# Editing a minibinder against beta-lactamase OXA-2

The target was the class D beta-lactamase OXA-2.

Target sequence: MKRLYRNELPFKPEHQRLVKDIMIVEAGRNWILRAKTGWEGRMGWYVGWVEWPAGPVFFALNIDTPNRTGDLAKREQITRAILQSIDALPTP

Starting binder: RRVRFRSDGRRFVAVARDLTEDEQEEDEDGNILVERLRLYEIAPGVDPDADPDLSVEEMRARGFTLAARARLYRRPDGSKVFTIWARLYDSALN

The predicted pose of the binder on its target:
Amino acid sequence: MKRLYRNELPFKPEHQRLVKDIMIVEAGRNWILRAKTGWEGRMGWYVGWVEWPAGPVFFALNIDTPNRTGDLAKREQITRAILQSIDALPTP
Amino acid sequence: RRVRFRSDGRRFVAVARDLTEDEQEEDEDGNILVERLRLYEIAPGVDPDADPDLSVEEMRARGFTLAARARLYRRPDGSKVFTIWARLYDSALN
């Protein structure tokens, strides 16, 4: 994710910017949360970063989903909770 | 350190432990582990104040269910990276 944040992947820069645009989950005045979800039936992930003027905070979450789709919303909930605990995401 | 917030009617409490310089180890990419964190989910009506030194099992007895563990790394460029492991159905067994 850090290379995508910096447009350093071996792909065209305009394609990397497009991928980042579709990753936007939420934006505030001085921060942007970008993330991608993933799920393979028994395991989910949530990978991305929060952009601040002082720099990014990256995250990678892996979660077991033994009972399938009922567990998927927790990917984002847990990630947000941890980011909020260190002031890397505003609390509502 | 503890953070209280709600999402979809749920409340989370984070318990974090900063590692001392002796405990901080650099990995092969220059990342330094600086903090370990446990995230608990608490049921409605449970008092969110808890002793951060309680074990996962003691916390569970008080209505705090372990939702995730996380590690915070600091990279050489000053950025921060969380790696987060979560299990929904029996985090206490991990």
């Amino acid at each position: 994710m850090k290379r995508l944040y910096r447009n350093e992947l071996p792909f065209k820069p305009e394609h990397q910017r497009l991928v980042k645009d579709i990753m936007i989950v939420e934006a505030g005045r001085n921060w942007i949360l970008r993330a991608k979800t993933g799920w393979e039936g028994r395991m989910g992930w949530y990978v991305g970063w929060v952009e601040w003027p002082a720099g990014p905070v990256f995250f990678a979450l892996n979660i077991d989903t033994p009972n399938r789709t009922g567990d998927l919303a927790k990917r984002e909930q847990i990630t947000r909770a941890i980011l909020q605990s260190i002031d890397a995401l505003p609390t509502p | 350190r503890r953070v209280r917030f709600r999402s979809d009617g749920r409340r989370f409490v984070a318990v974090a432990r900063d590692l001392t310089e002796d405990e901080q180890e650099e990995d092969e990419d220059g990342n330094i582990l600086v903090e370990r964190l446990r995230l608990y989910e608490i049921a409605p009506g449970v008092d969110p104040d808890a002793d951060p030194d309680l074990s996962v099992e003691e916390m569970r007895a008080r209505g705090f269910t372990l939702a995730a563990r996380a590690r915070l790394y600091r990279r050489p460029d000053g950025s921060k990276v969380f790696t987060i492991w979560a299990r929904l159905y029996d985090s206490a067994l991990n």

The structures and outcomes that follow all came from computer models, and none was checked in the laboratory.

## W85→N

Our first variant, W85→N, underperformed the starting design in silico. The tryptophan, on the binder's fifth strand, had rested against target N62, whereas the asparagine found no lasting partner. Binder S79 also lost touch with target F58, and binder F82 with target L83. Perhaps the broad ring had helped seat this strand. The starting design remained the parent.

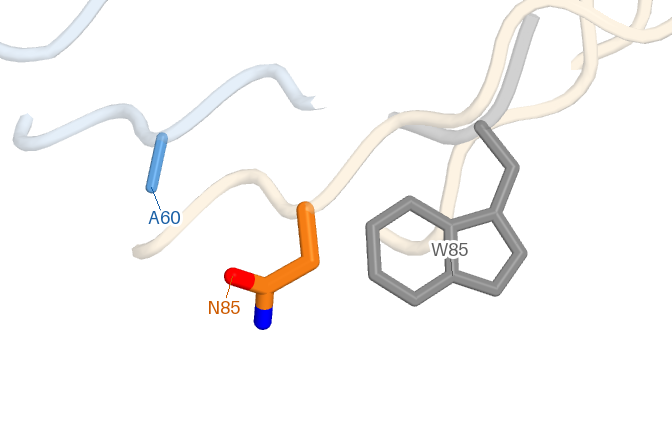
W85→N near target A60, with the old binder laid onto the new pose, the old side chain in gray, the new one in orange and the target in blue. These views use one predicted model apiece and draw its polar contacts as dashes; the text follows the consensus of the predictions, so the two can differ.

## F5→W/W85→N

The pair F5→W/W85→N was predicted to be advantageous. Since the asparagine alone had hurt, the comparison pointed to W5, on the first strand, as the helpful edit in this combination. Yet the contacts did not show why. F5 had leaned on target A81, W5 made no stable target contact, and binder V3 let go of target Q84 and S85. N85 only grazed target N62. Both edits were carried forward in the new parent.

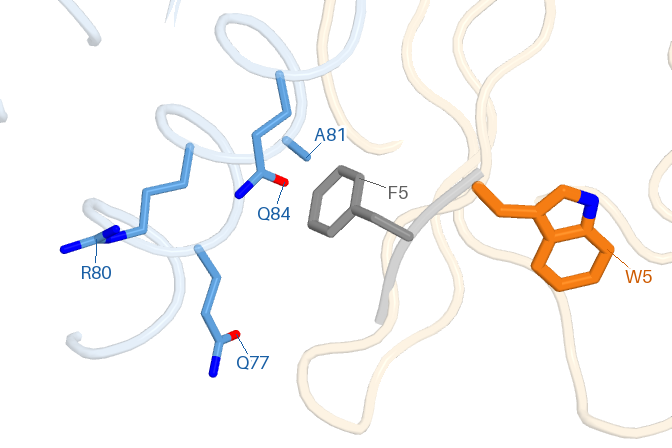
F5→W beside target Q77, R80, A81 and Q84.

## A86→L

For A86→L, the predicted effect was strongly negative. This fifth-strand alanine had tucked against target I63 while its backbone hydrogen-bonded to that of N62. Leucine kept the bond but reached toward target L61 and I82 instead, and the binder shifted. A likely reading was that the space suited a methyl group, and a larger side chain could fit only by moving the binder.

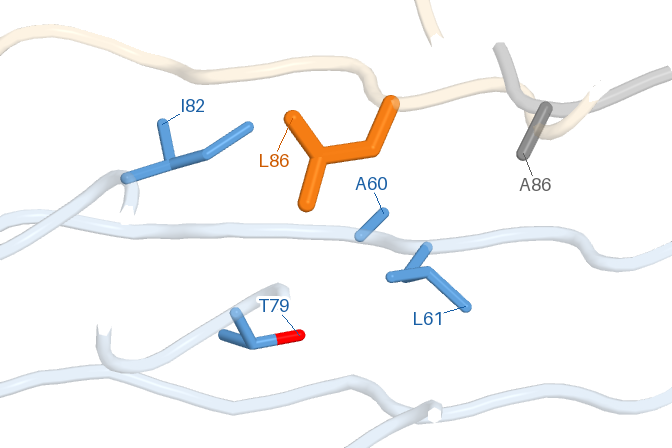
A86→L among target A60, L61, T79 and I82, with the old binder overlaid on the new pose.

## K80→E

K80→E was expected to hurt badly. The lysine, early in the fifth strand, had shared a backbone hydrogen bond with target F58, which the glutamate scarcely reached. Binder S79 gained a hydrogen bond to target K2, but binder F82 came away from target I82. Reversing the charge may have unsettled this end of the paired strands.

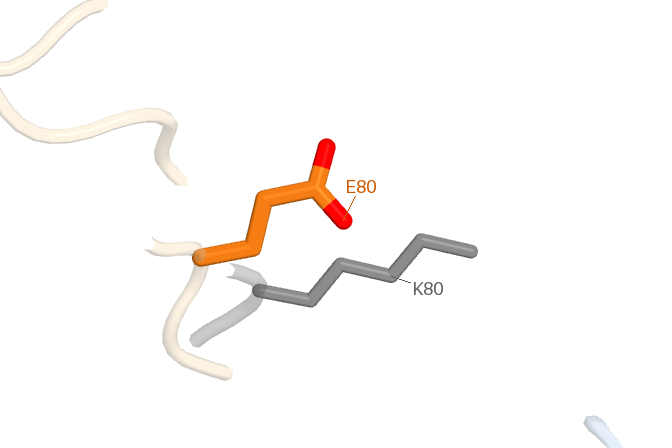
K80→E, with no target residue near enough to be drawn.

## R10→H

The loop edit R10→H underperformed the parent in silico. Arginine had only brushed target Q77, and the shorter, mostly neutral histidine had no persistent contact at all. Reach or charge may have mattered, but so faint a contact offered little explanation.

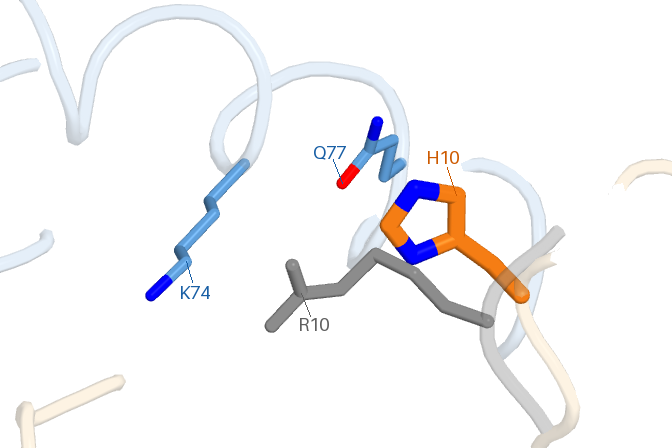
R10→H with target K74 and Q77.

## D77→W/A86→R

Together, D77→W/A86→R were predicted to be severely damaging, and the binder could no longer be placed reliably on the target. In the parent, the loop residue D77 had formed salt bridges with target K2 and R6, which tryptophan could not supply. Arginine, meanwhile, put a long, charged chain where alanine had met target I63. Either edit, or both, could have been responsible.

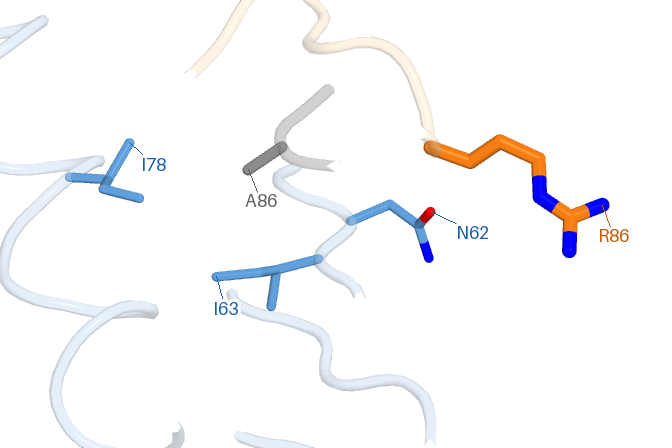
A86→R near target N62, I63 and I78, with the variant laid onto the parent's pose.

## R4→Y/D8→M

With R4→Y/D8→M, the design underperformed by a wide margin in silico. R4, on the first strand, had lain against target S85, hydrogen-bonded to its backbone and formed a salt bridge with target D87. Tyrosine preserved none of this. In the loop, M8 reached target Q77 where aspartate had lacked a regular partner, and binder V3 and W5 picked up contacts with the target helix. Losing arginine's polar interactions plausibly outweighed that packing, although neither edit was tried alone.

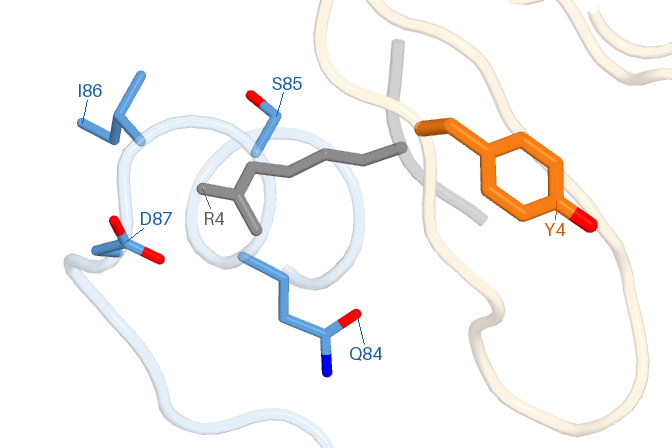
R4→Y alongside target Q84, S85, I86 and D87.

## R87→Y

R87→Y was predicted to be tolerated, finishing about level with the parent. At the end of the fifth strand, arginine had contacted target N62, I63 and D64, making a salt bridge with the last. Tyrosine merely skimmed target I63 and K74. Elsewhere, binder N85 gained a hydrogen bond to target N62, while binder F12 and A86 met target Q77 and L61, respectively. Those gains may have compensated, or the salt bridge may have contributed little. The edit was not kept.

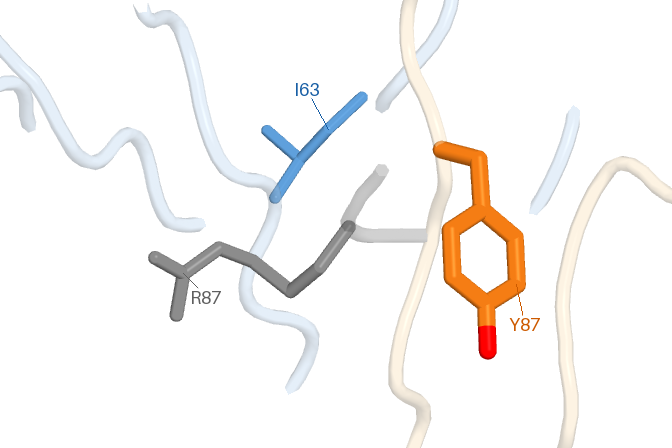
R87→Y beside target I63, with the old binder superimposed on the new pose.

## K80→Y

The predicted effect of K80→Y was sharply negative. Here the contacts left us without an explanation, because tyrosine retained the backbone hydrogen bond to target F58. Taken with the glutamate variant, this suggested that the lysine side chain itself mattered, possibly through its positive charge or its flexibility.

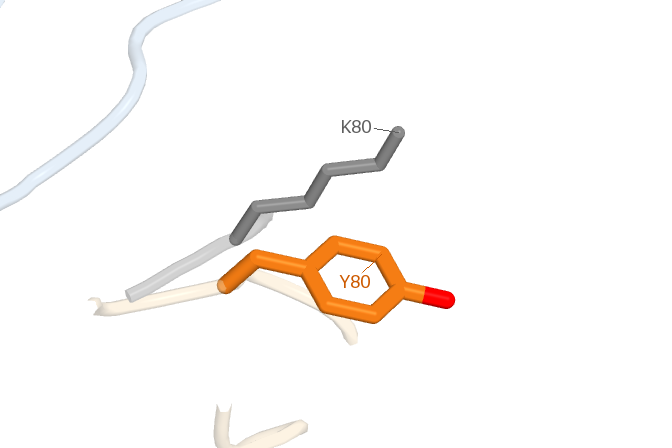
K80→Y, with no target residue within drawing distance.

## R2→V/F82→E

R2→V/F82→E was expected to hurt a great deal. On the first strand, valine gave up arginine's hydrogen bond to the backbone of target S85 and its contact with I86. On the fifth, F82 had nestled among target V57, F59, I82, L83 and I86, with backbone bonds to F58 and A60. Glutamate instead formed a salt bridge with target K2 and lay against F58.

The binder moved, bringing W5 onto the target helix while binder K80, V81 and I84 lost contacts. A charge was probably ill suited to that hydrophobic pocket, though its cost could not be separated from that of losing R2.

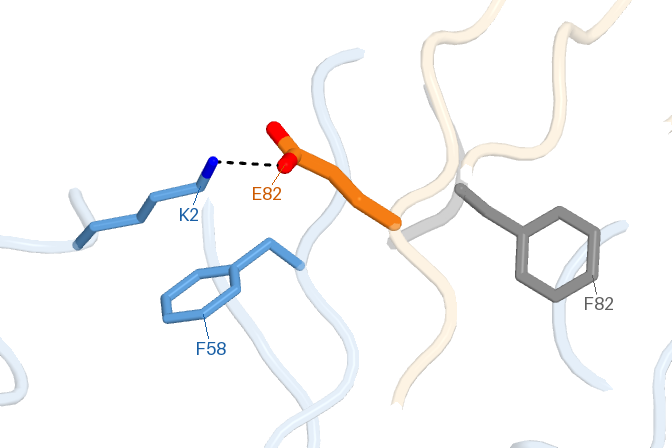
F82→E with target K2 and F58, the old binder laid onto the new pose.

## K80→L/A86→T

The combination K80→L/A86→T greatly underperformed the parent in silico. Both positions held their backbone bonds, to target F58 and N62 respectively, and threonine still touched target I63. Even so, the binder shifted, and its R87 stopped packing against target D64. Removing the lysine and crowding position 86 with a branched side chain were both plausible causes, given the earlier single edits.

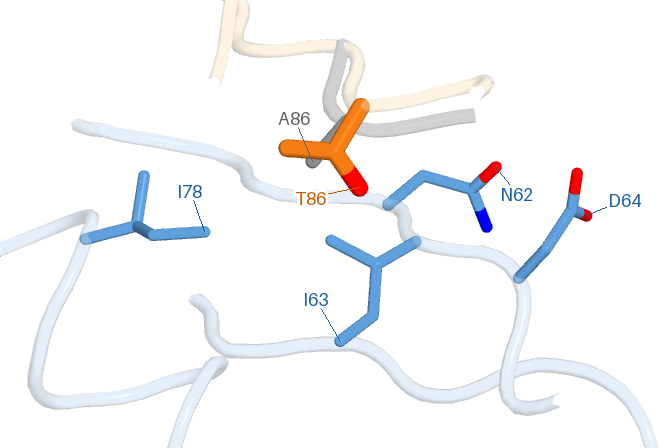
A86→T among target N62, I63, D64 and I78.

## K80→V/I84→H

K80→V/I84→H was predicted to be highly damaging. Valine touched target V57 but lacked the backbone bond to F58. I84, midway along the fifth strand, had made backbone bonds to target A60 and N62 and fitted against L61, T79 and I82; histidine managed only a glancing contact with A60. The binder settled differently, its F82 leaving target V57 and I86. A polar ring may have suited this largely nonpolar site poorly, but the missing lysine could also have explained the result.

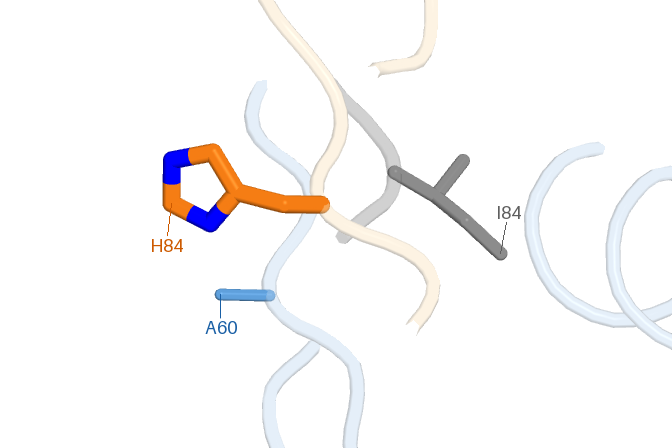
I84→H near target A60, with the old binder overlaid on the new pose.

## D8→H/I84→W

For D8→H/I84→W, the predicted effect was negative. Histidine gave the previously unengaged loop position contacts with target Q84 and S85. Tryptophan kept the backbone bond to target A60, lost the one to N62 and hydrogen-bonded to the backbone of F58. Its packing moved from target L61 and T79 to F59 and L83, still including I82. The ring may have been too large for isoleucine's place, though the histidine's share remained unknown.

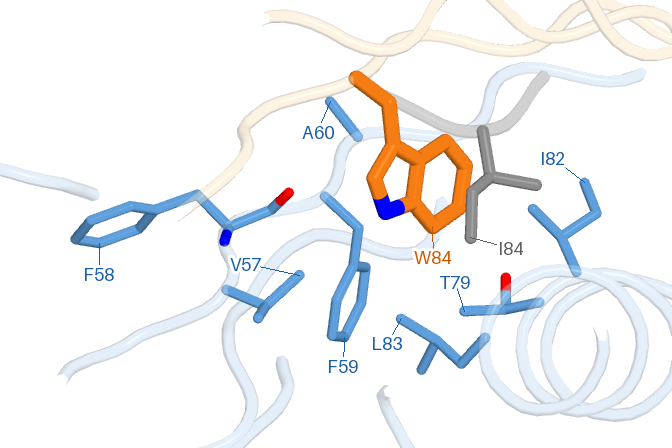
I84→W amid target F58, F59, A60, T79, I82 and L83, with the old binder laid onto the new pose.

## A67→Y

A67→Y, on the fourth strand, heavily underperformed in silico. Alanine had hardly reached target I78, and tyrosine made fuller contact with it. But the binder shifted, and its F12 and L39 came off target A81, while its W5 and V3 met target A81 and S85, respectively. The added bulk seemed to act as a wedge against the helix, displacing packing that was already there.

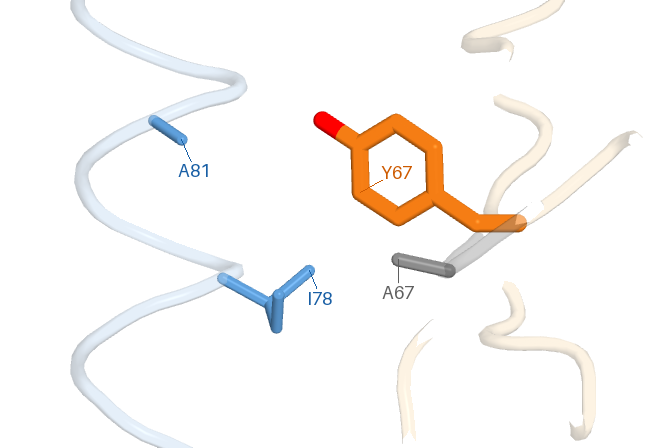
A67→Y next to target I78 and A81.

## F82→L

F82→L outperformed the parent in silico. Leucine preserved the backbone bonds to target F58 and A60 and the packing against F59, I82 and L83, while giving up V57 and I86. Binder L37 and L72 now reached target I86, and binder S79 met target P56, although binder R87 lost its salt bridge and packing with target D64. A smaller, still hydrophobic side chain may have let the neighboring strands settle against the helix. This variant became the parent.

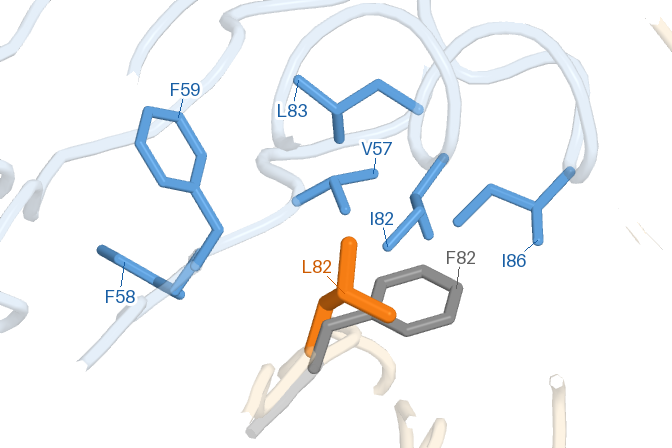
F82→L surrounded by target V57, F58, F59, I82, L83 and I86.

## A14→L/I84→W

A14→L/I84→W was expected to hurt severely, and no dependable arrangement of the complex emerged. In the parent, A14 on the second strand had lightly touched target S85, while I84 had bonded to the backbone of target A60 and N62 and sat against L61, T79 and I82. Both edits added bulk, so crowding was a reasonable guess, but neither could be singled out.

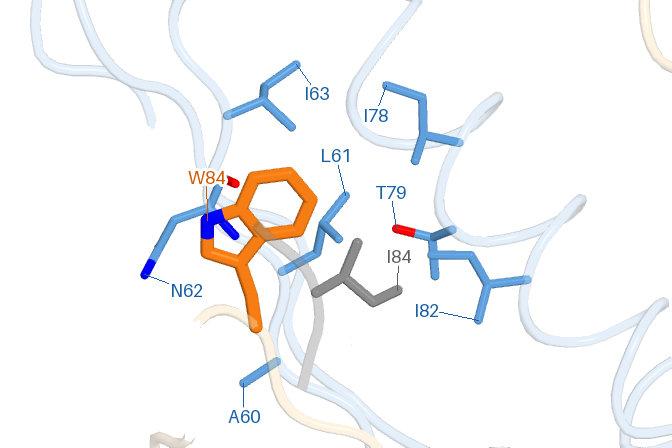
I84→W with target A60, L61, N62, I63, I78, T79 and I82.

## F5→W/F82→L/W85→N and what the target favored

The best design overall carried F5→W/F82→L/W85→N and far outperformed the starting binder in silico.

Final binder: RRVRWRSDGRRFVAVARDLTEDEQEEDEDGNILVERLRLYEIAPGVDPDADPDLSVEEMRARGFTLAARARLYRRPDGSKVLTINARLYDSALN

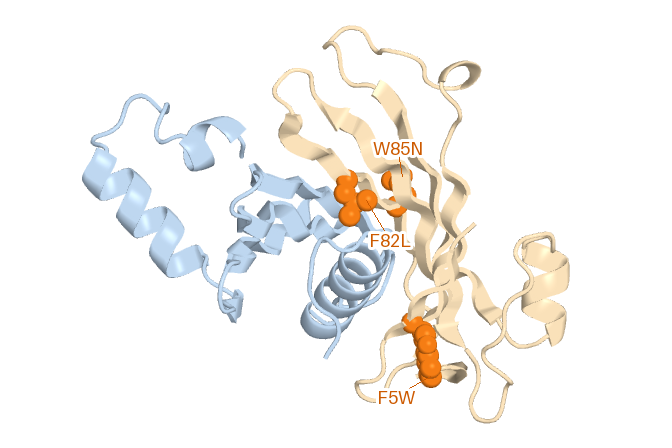
The whole final complex, with the target in pale blue, the binder in pale orange and the side chains that differ from the start as orange spheres.

So what did this target want? The predictions favored a binder strand paired with the target's own. In the confidently modelled final interface, binder K80, L82, I84 and A86 made backbone hydrogen bonds along target P56, F58, A60, N62 and D64. The preferred side chains were lysine at 80, a hydrophobic residue at 82, with leucine ahead of phenylalanine, and a small alanine at 86. Isoleucine was favored at 84, although its replacements were seen only alongside other edits.

Around that strand, the binder's nonpolar F12, L37, L39, A70 and L72 covered the helix face formed by target I78, A81, I82 and I86. At one end, acidic binder D77 paired with target K2 and R6; at the other, binder L88 lay against target I63, T65 and K74. The models also favored keeping binder R10, probably R4, and W5 in the company of N85, while position 87 accepted tyrosine.

The predictions argued against replacing binder K80 or adding bulk at 67 and 86 and, less directly, against a charge at 82 or an aromatic ring at 84. Above all, they favored side chains that fitted the target's hydrophobic surface while leaving the paired backbones in place.